Target, phage XkdN-like protein (possibly a single domain of it): MQEAFYKENAKAFRERECSIAPRFQRDGKEMLWKIRAISQAENAEIWKKSGEDPKRYESMVLAASVVFPDLKGADLQDSYGVMGAENLLEKMLTAGEFASLQEAVEAVNQ

Starting nanobody (VHH), numbered sequentially rather than by an antibody scheme: QVQLQESGGGLVQAGGSLRLSCAASGSNFEDLSMGWYRQAPGKQRELLASISTSGSTKYADSVKDRFTISRDNAKNTVYLQINSLKPEDTAVYYCNSAEELPTGLLRSYWGQGTQVTVSS

The predicted pose of the binder on its target:
């Protein structure tokens, strides 16, 4: 009944493992990305933090949705010479890989 | 799928004016928020002006006295009037649209850009 809506009785937000960028491999095997849905509160906060700039919002919402790889990892960011997970995505991904990540993030939030 | 095409750029002397146009197709224009950005070589793309679906406008402080954004829903077109142009306004000017998806996430679309060059 109403208890089904309690946080402890609800299923967690969706997560999915996806092929985003096949060129990232370990031992000849593609490393899949893990993508999560975000709450409406997170979406609103990202929009606010972007300065209501759609360009910045695009990269920030993607960065927040990625569970794996750890885009906040300092070593990973340093290897691309950037600071910030959203800047990392723009540097590390091809235009096509970036678009694939956008599609995956939109799908997981359905 | 929104397609955006900018026009109206070109070479202009300092102190001059241009009106940039951006024609949208492929979606219901009344449902799109529209904006103008520019990017000079070696610089980040910056938001200059936006206009909401209801016609509310917003401007970057650096341009708010010289630039005016407007929309014509009958022509599916957004405009940027750029006055009192200075050499530092030289850039590629980009049209942007933002659409709210049913998920609440925003989807952006971009034009190819139009070059504005201001000679001294």

The site is largely helical and mixes hydrophobic residues with acidic ones. The nanobody's CDR3 loop runs across it, meeting target Asn43, Trp47, Tyr57, Glu106 and Asn109, while framework Tyr37 and Trp110 reach target Asp53 and Lys55.

All structures and binding changes here are computed, not measured in the lab. Each candidate carries edits to the nanobody and is compared with the parent sequence, the best design so far.

## Candidate 1

Q: With L101M + L106I in CDR3, would you expect a stronger or weaker binder?

A: Stronger, by prediction, so this becomes the parent sequence. Binder Ile106 keeps leucine's contacts with target Trp47 and Tyr57, including a backbone hydrogen bond to Tyr57. Met101 gives up leucine's contact with target Glu106.

Elsewhere, binder Arg107 gains a salt bridge to target Glu103 and binder Tyr37 a hydrogen bond to the target's Lys55 backbone, while binder Ser108 loses its bond to target Glu58. The loop may sit more favorably, but neither edit can be credited alone.

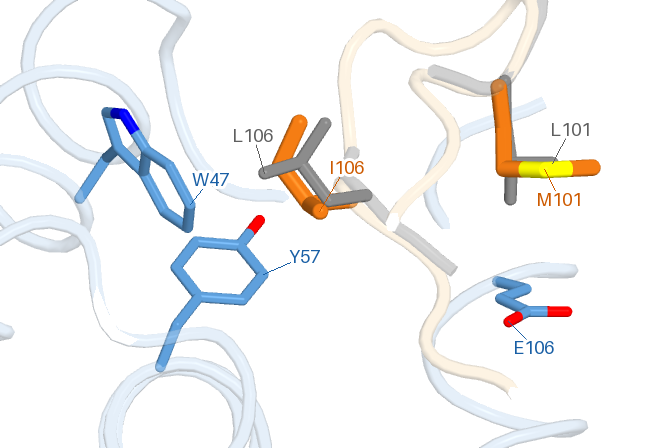
L101M + L106I near target Trp47, Tyr57 and Glu106, with old side chains gray, new ones orange and target residues blue. Here and below, any dashes link polar atoms that lie close in one sampled model; the text goes by what most predictions agree on, which may be fewer bonds.

## Candidate 2

Q: Would you keep or drop M101G + I106L?

A: Drop it; predicted binding suffers badly, and the nanobody has no reliable placement. Binder Met101 has no lasting target contact to lose, and Leu106 fits against the target's aromatic pair in the starting design. Extra flexibility from Gly101 is therefore a plausible cause, though it is not tested alone.

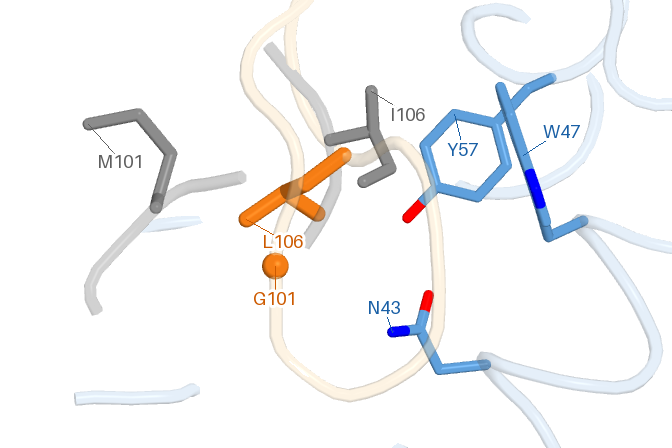
M101G + I106L overlaid on the parent's pose, with target Asn43, Trp47 and Tyr57.

## Candidate 3

Q: Does N96T + L105H improve the fit to the target?

A: No, modelled binding worsens sharply, leaving the docking uncertain. In the parent sequence, CDR3 Asn96 only grazes target Pro54, whereas Leu105 nestles against target Ile38, Asn43 and Asn109. A polar, flat histidine may replace that leucine poorly, but the two edits cannot be separated.

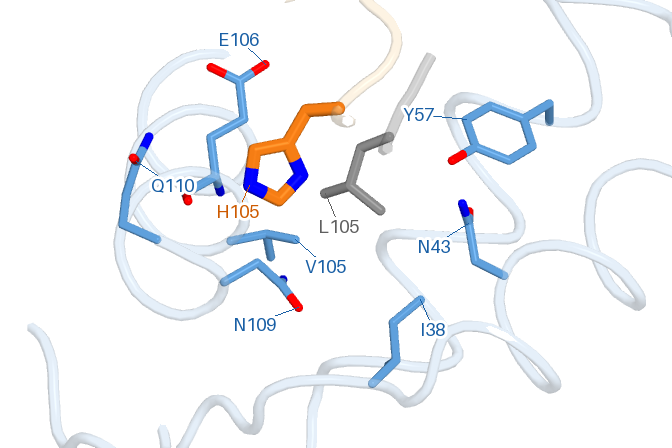
L105H overlaid on the parent's pose, with target Ile38, Asn43 and Asn109 among its neighbors.

## Candidate 4

Q: Is T103Y predicted to bind better than the parent sequence, worse, or the same?

A: Far worse, with no dependable binding arrangement. Binder Thr103 rests against Asn109 and Gln110 at the end of the target chain. Its small polar side chain seems to suit those amides better than a bulky ring does.

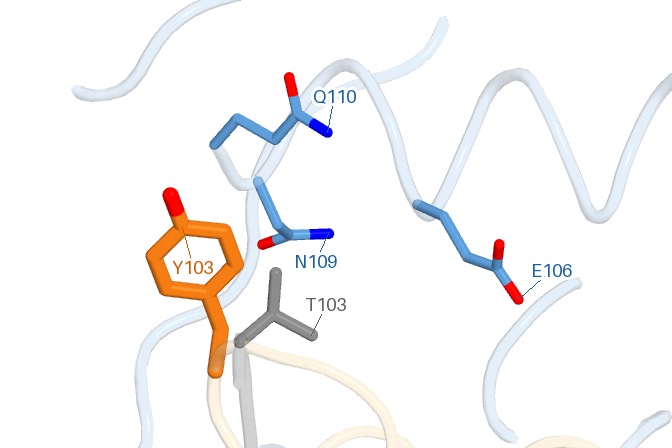
T103Y beside target Glu106, Asn109 and Gln110.

## Candidate 5

Q: Would R107S give a stronger or weaker predicted binder?

A: Much weaker, and the complex becomes uncertain. Binder Arg107 forms salt bridges with target Glu103 and Glu106 and also lies against the latter. Serine has neither the charge nor the reach for this, which probably explains the loss.

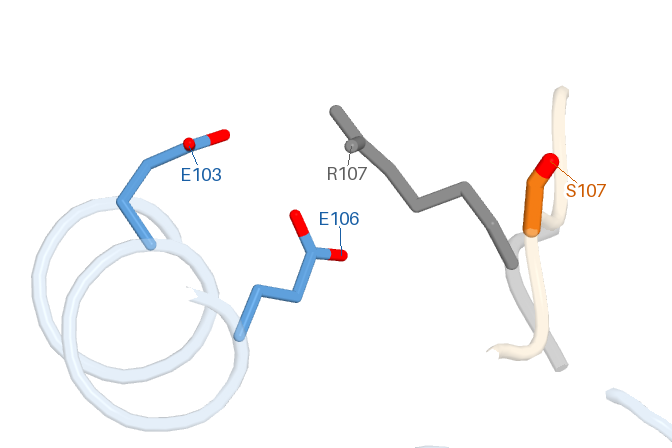
R107S overlaid on the parent's pose, with target Glu103 and Glu106.

## Candidate 6

Q: Should G104Q be kept or dropped?

A: Dropped; computed binding falls steeply, and no clear pose emerges. Binder Gly104 hydrogen-bonds to target Asn43 through its backbone. A side chain may crowd this close approach or disfavor a bend that glycine makes easily.

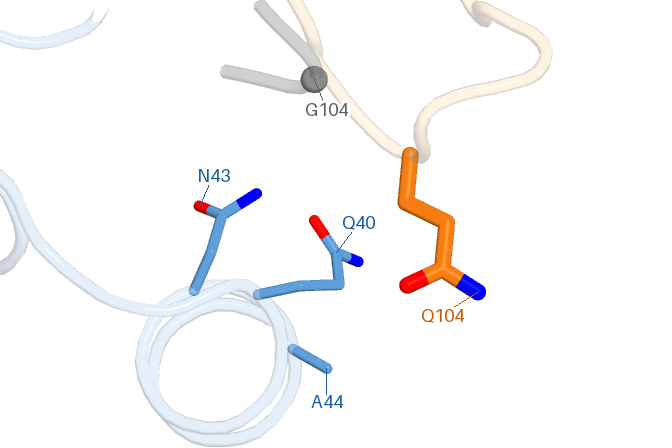
G104Q overlaid on the parent's pose, with target Gln40, Asn43 and Ala44.

## Candidate 7

Q: Does G104F make the interface more complementary?

A: No, predicted binding is far worse, without a trustworthy placement. A hydrophobic ring fares as badly as polar glutamine. This suggests that binder Gly104 suits its place by target Asn43 because it has no side chain.

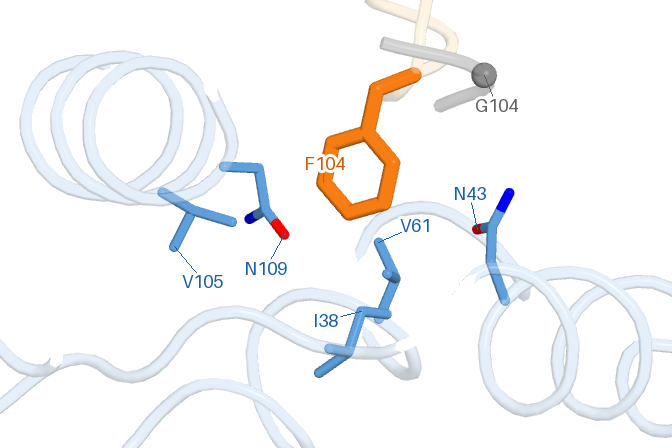
G104F with nearby target residues, including Ile38, Asn43 and Val61.

## Candidate 8

Q: How does L105F compare with the parent sequence?

A: Its predicted binding is far worse. Binder Phe105 retains leucine's contacts with target Ile38, Asn43 and Asn109 and adds target Val105 and Glu106. Binder Ser108 also regains its hydrogen bond to target Glu58.

However, binder Thr103 loses contact with target Asn109. The larger ring may push the loop out of place despite touching more of the target.

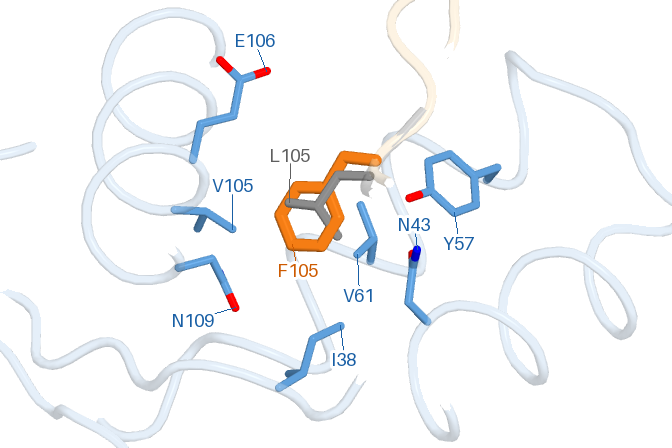
L105F among target residues including Ile38, Asn43, Val105, Glu106 and Asn109.

## Candidate 9

Q: If E99K is made, do you expect a stronger or weaker binder?

A: Stronger, by prediction, and it becomes the parent sequence. Neither glutamate nor lysine at this CDR3 position touches the target consistently, so contacts do not explain the gain. A positive charge may suit the acidic site at a distance, or alter the loop's shape.

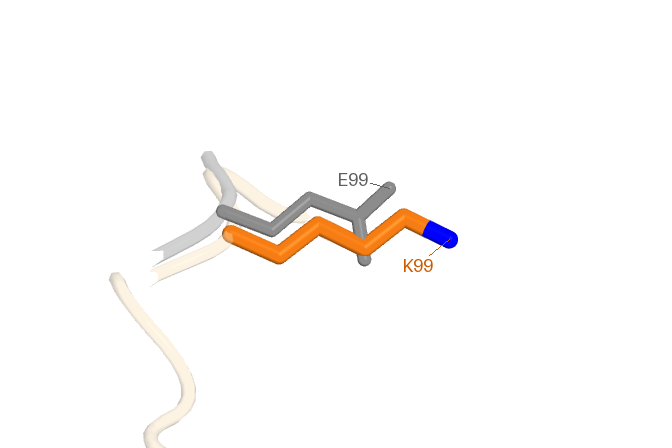
E99K, with no target residue close enough to be drawn.

## Candidate 10

Q: Would you keep or drop T103R?

A: Drop it; modelled binding suffers greatly, and the docking is unresolved. Like tyrosine, arginine is much larger than the binder threonine that sits against target Asn109 and Gln110. Positive charge apparently cannot make up for a poor local fit.

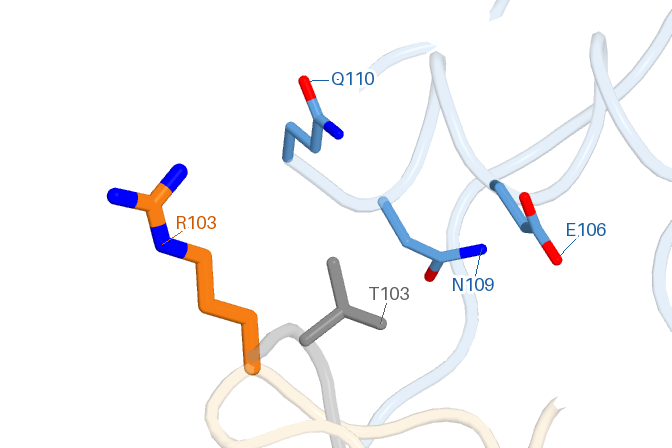
T103R beside target Glu106, Asn109 and Gln110.

## Candidate 11

Q: Does T103E + R107G improve the fit?

A: No, predicted binding worsens severely, with no credible pose. One edit replaces the threonine beside target Asn109 and Gln110 with an acid. The other removes the arginine that pairs with target Glu103 and Glu106. Both positions are sensitive to single edits, so either could be responsible.

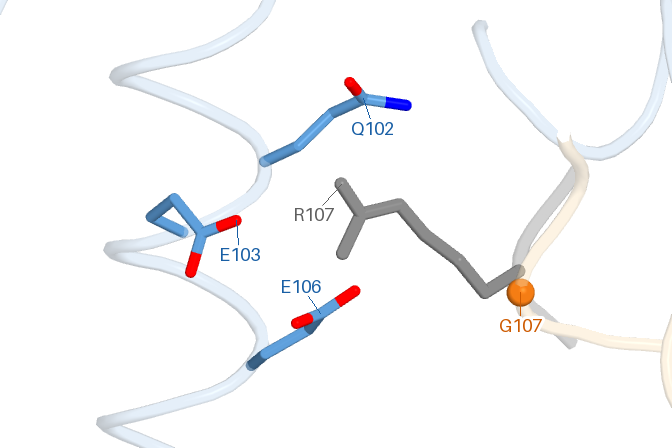
R107G overlaid on the parent's pose, with target Gln102, Glu103 and Glu106.

## Candidate 12

Q: Is I106N expected to bind better, worse, or the same?

A: Far worse in the model, which cannot place it reliably. Binder Ile106 presses against the rings of target Trp47 and Tyr57. Asparagine could still offer the backbone hydrogen bond, so the likely loss is the hydrophobic surface that both isoleucine and leucine supply.

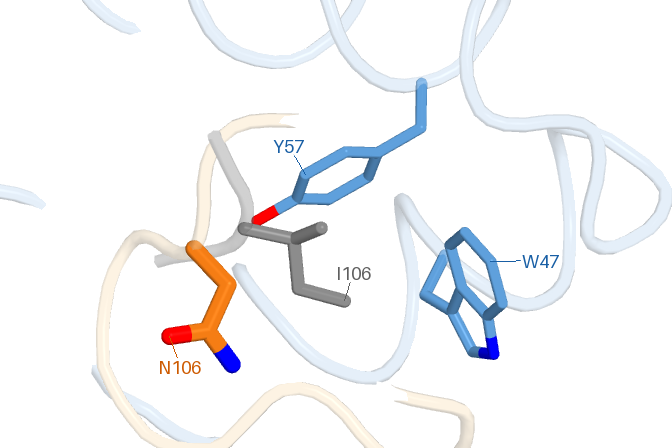
I106N beside target Trp47 and Tyr57.

## Candidate 13

Q: Would L105V strengthen or weaken predicted binding?

A: It weakens it greatly, leaving the pose in doubt. Valine is hydrophobic but shorter than binder Leu105, and may fail to fill the space among target Ile38, Asn43 and Asn109. Together with the phenylalanine result, this points to a need for leucine's particular shape.

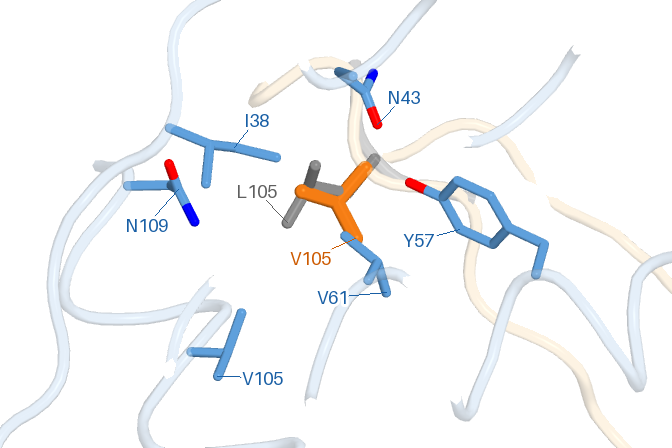
L105V with surrounding target residues, including Ile38, Asn43 and Asn109.

## Candidate 14

Q: Is S108G one to keep or drop?

A: Drop it; predicted binding declines, though less drastically than with the edits at position 105. Binder Ser108 just brushes target Pro54 and Glu58, and glycine makes no lasting contact. So little contact is lost that a looser CDR3 backbone may contribute.

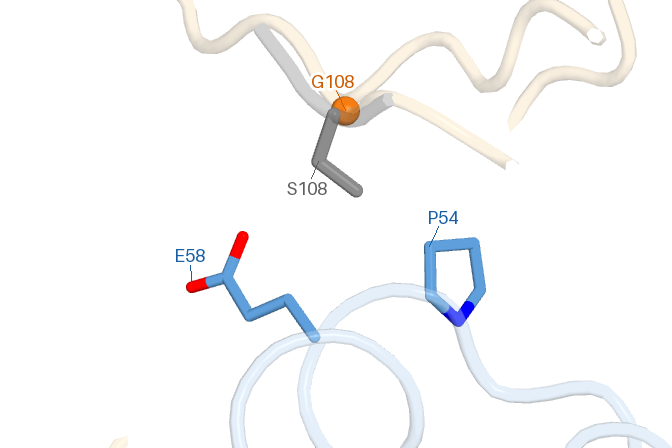
S108G near target Pro54 and Glu58.

## Candidate 15

Q: Does L105Y improve complementarity with the target?

A: No, computed binding is far worse. Binder Tyr105 lies against target Tyr57, Val61 and Glu106, abandoning leucine's partners Ile38, Asn43 and Asn109. As with phenylalanine, binder Thr103 loses target Asn109, again suggesting that a ring displaces the loop.

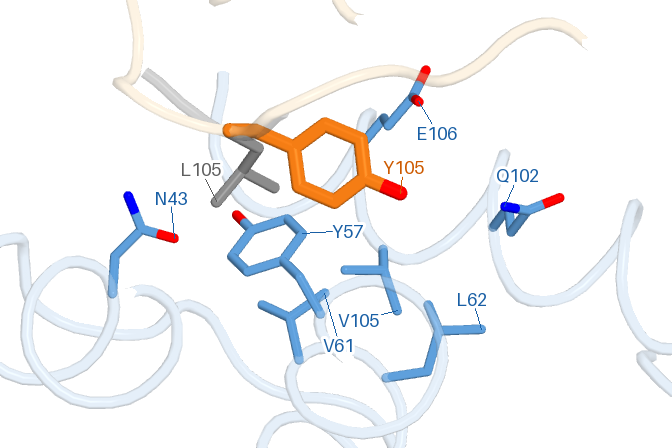
L105Y among target residues including Asn43, Tyr57, Val61 and Glu106.

## Candidate 16

Q: Is S108N better than the parent sequence, worse, or the same?

A: About the same in predicted binding, so the parent sequence stays. Where serine makes only glancing contact, binder Asn108 rests against target Pro54 and hydrogen-bonds to its backbone. The new bond may merely replace one to water.

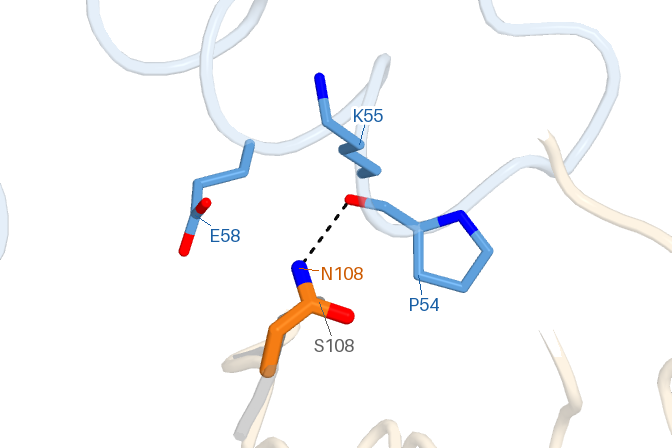
S108N near target Pro54, Lys55 and Glu58.

## Candidate 17

Q: With K58Q + G104V, would you expect a stronger or weaker binder?

A: Much weaker by prediction, with no convincing placement. CDR2 Lys58 only skims target Gly51, while binder Gly104 makes the backbone bond to target Asn43. Valine is the likelier cause, given the other edits at position 104, but K58Q is not tested separately.

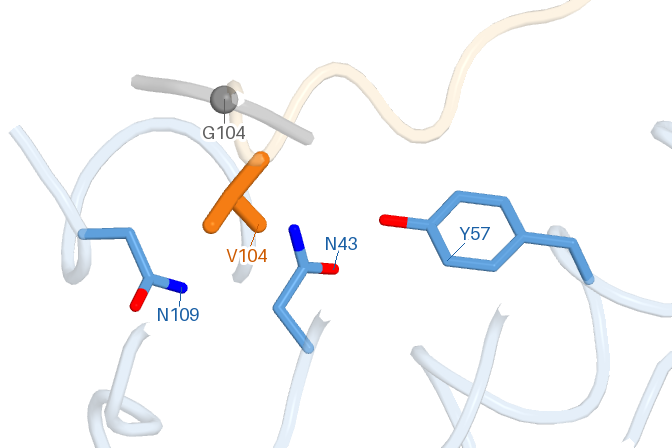
G104V near target Asn43, Tyr57 and Asn109.

## What the target favors

The best design overall is candidate 9, carrying E99K + L101M + L106I. It is predicted to bind far better than the starting nanobody, and its modelled interface is moderately confident.

Final sequence: QVQLQESGGGLVQAGGSLRLSCAASGSNFEDLSMGWYRQAPGKQRELLASISTSGSTKYADSVKDRFTISRDNAKNTVYLQINSLKPEDTAVYYCNSAKEMPTGLIRSYWGQGTQVTVSS

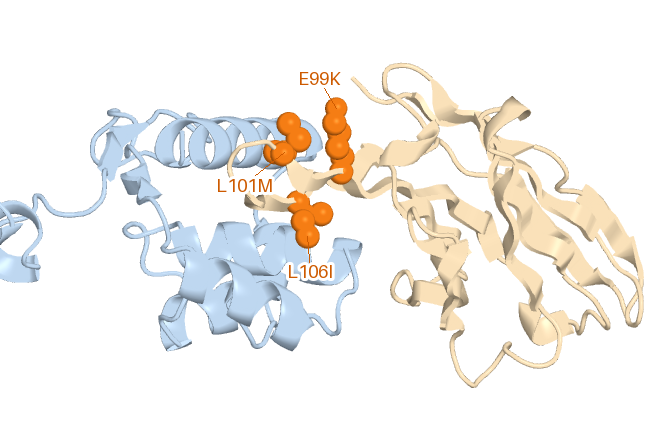
The whole final complex, with the target pale blue, the binder pale orange and side chains that differ from the start as orange spheres.

The predictions favor an interface carried by binder positions 103 to 107. They prefer a small threonine at 103 against target Asn109 and Gln110, and glycine at 104 for the backbone bond to target Asn43. Position 105 calls for leucine among target Ile38, Asn43 and Asn109. Position 106 suits a branched hydrophobic side chain against target Trp47 and Tyr57, and 107 suits arginine paired with target Glu103 and Glu106.

Around this core, lysine is favored over glutamate at binder position 99, and serine or asparagine serves at 108. Framework Tyr37, Arg45, Leu47 and Trp110, along with CDR3 Ala98, cover target Asp53 to Lys55 and Glu58, though no edit tests them.

The predictions argue against bulk at binder position 103, side chains at 104, rings or a shorter side chain at 105, a polar replacement at 106, loss of the charge at 107 and glycine at 108. At this site they favor keeping the loop's fit over simply adding contacts.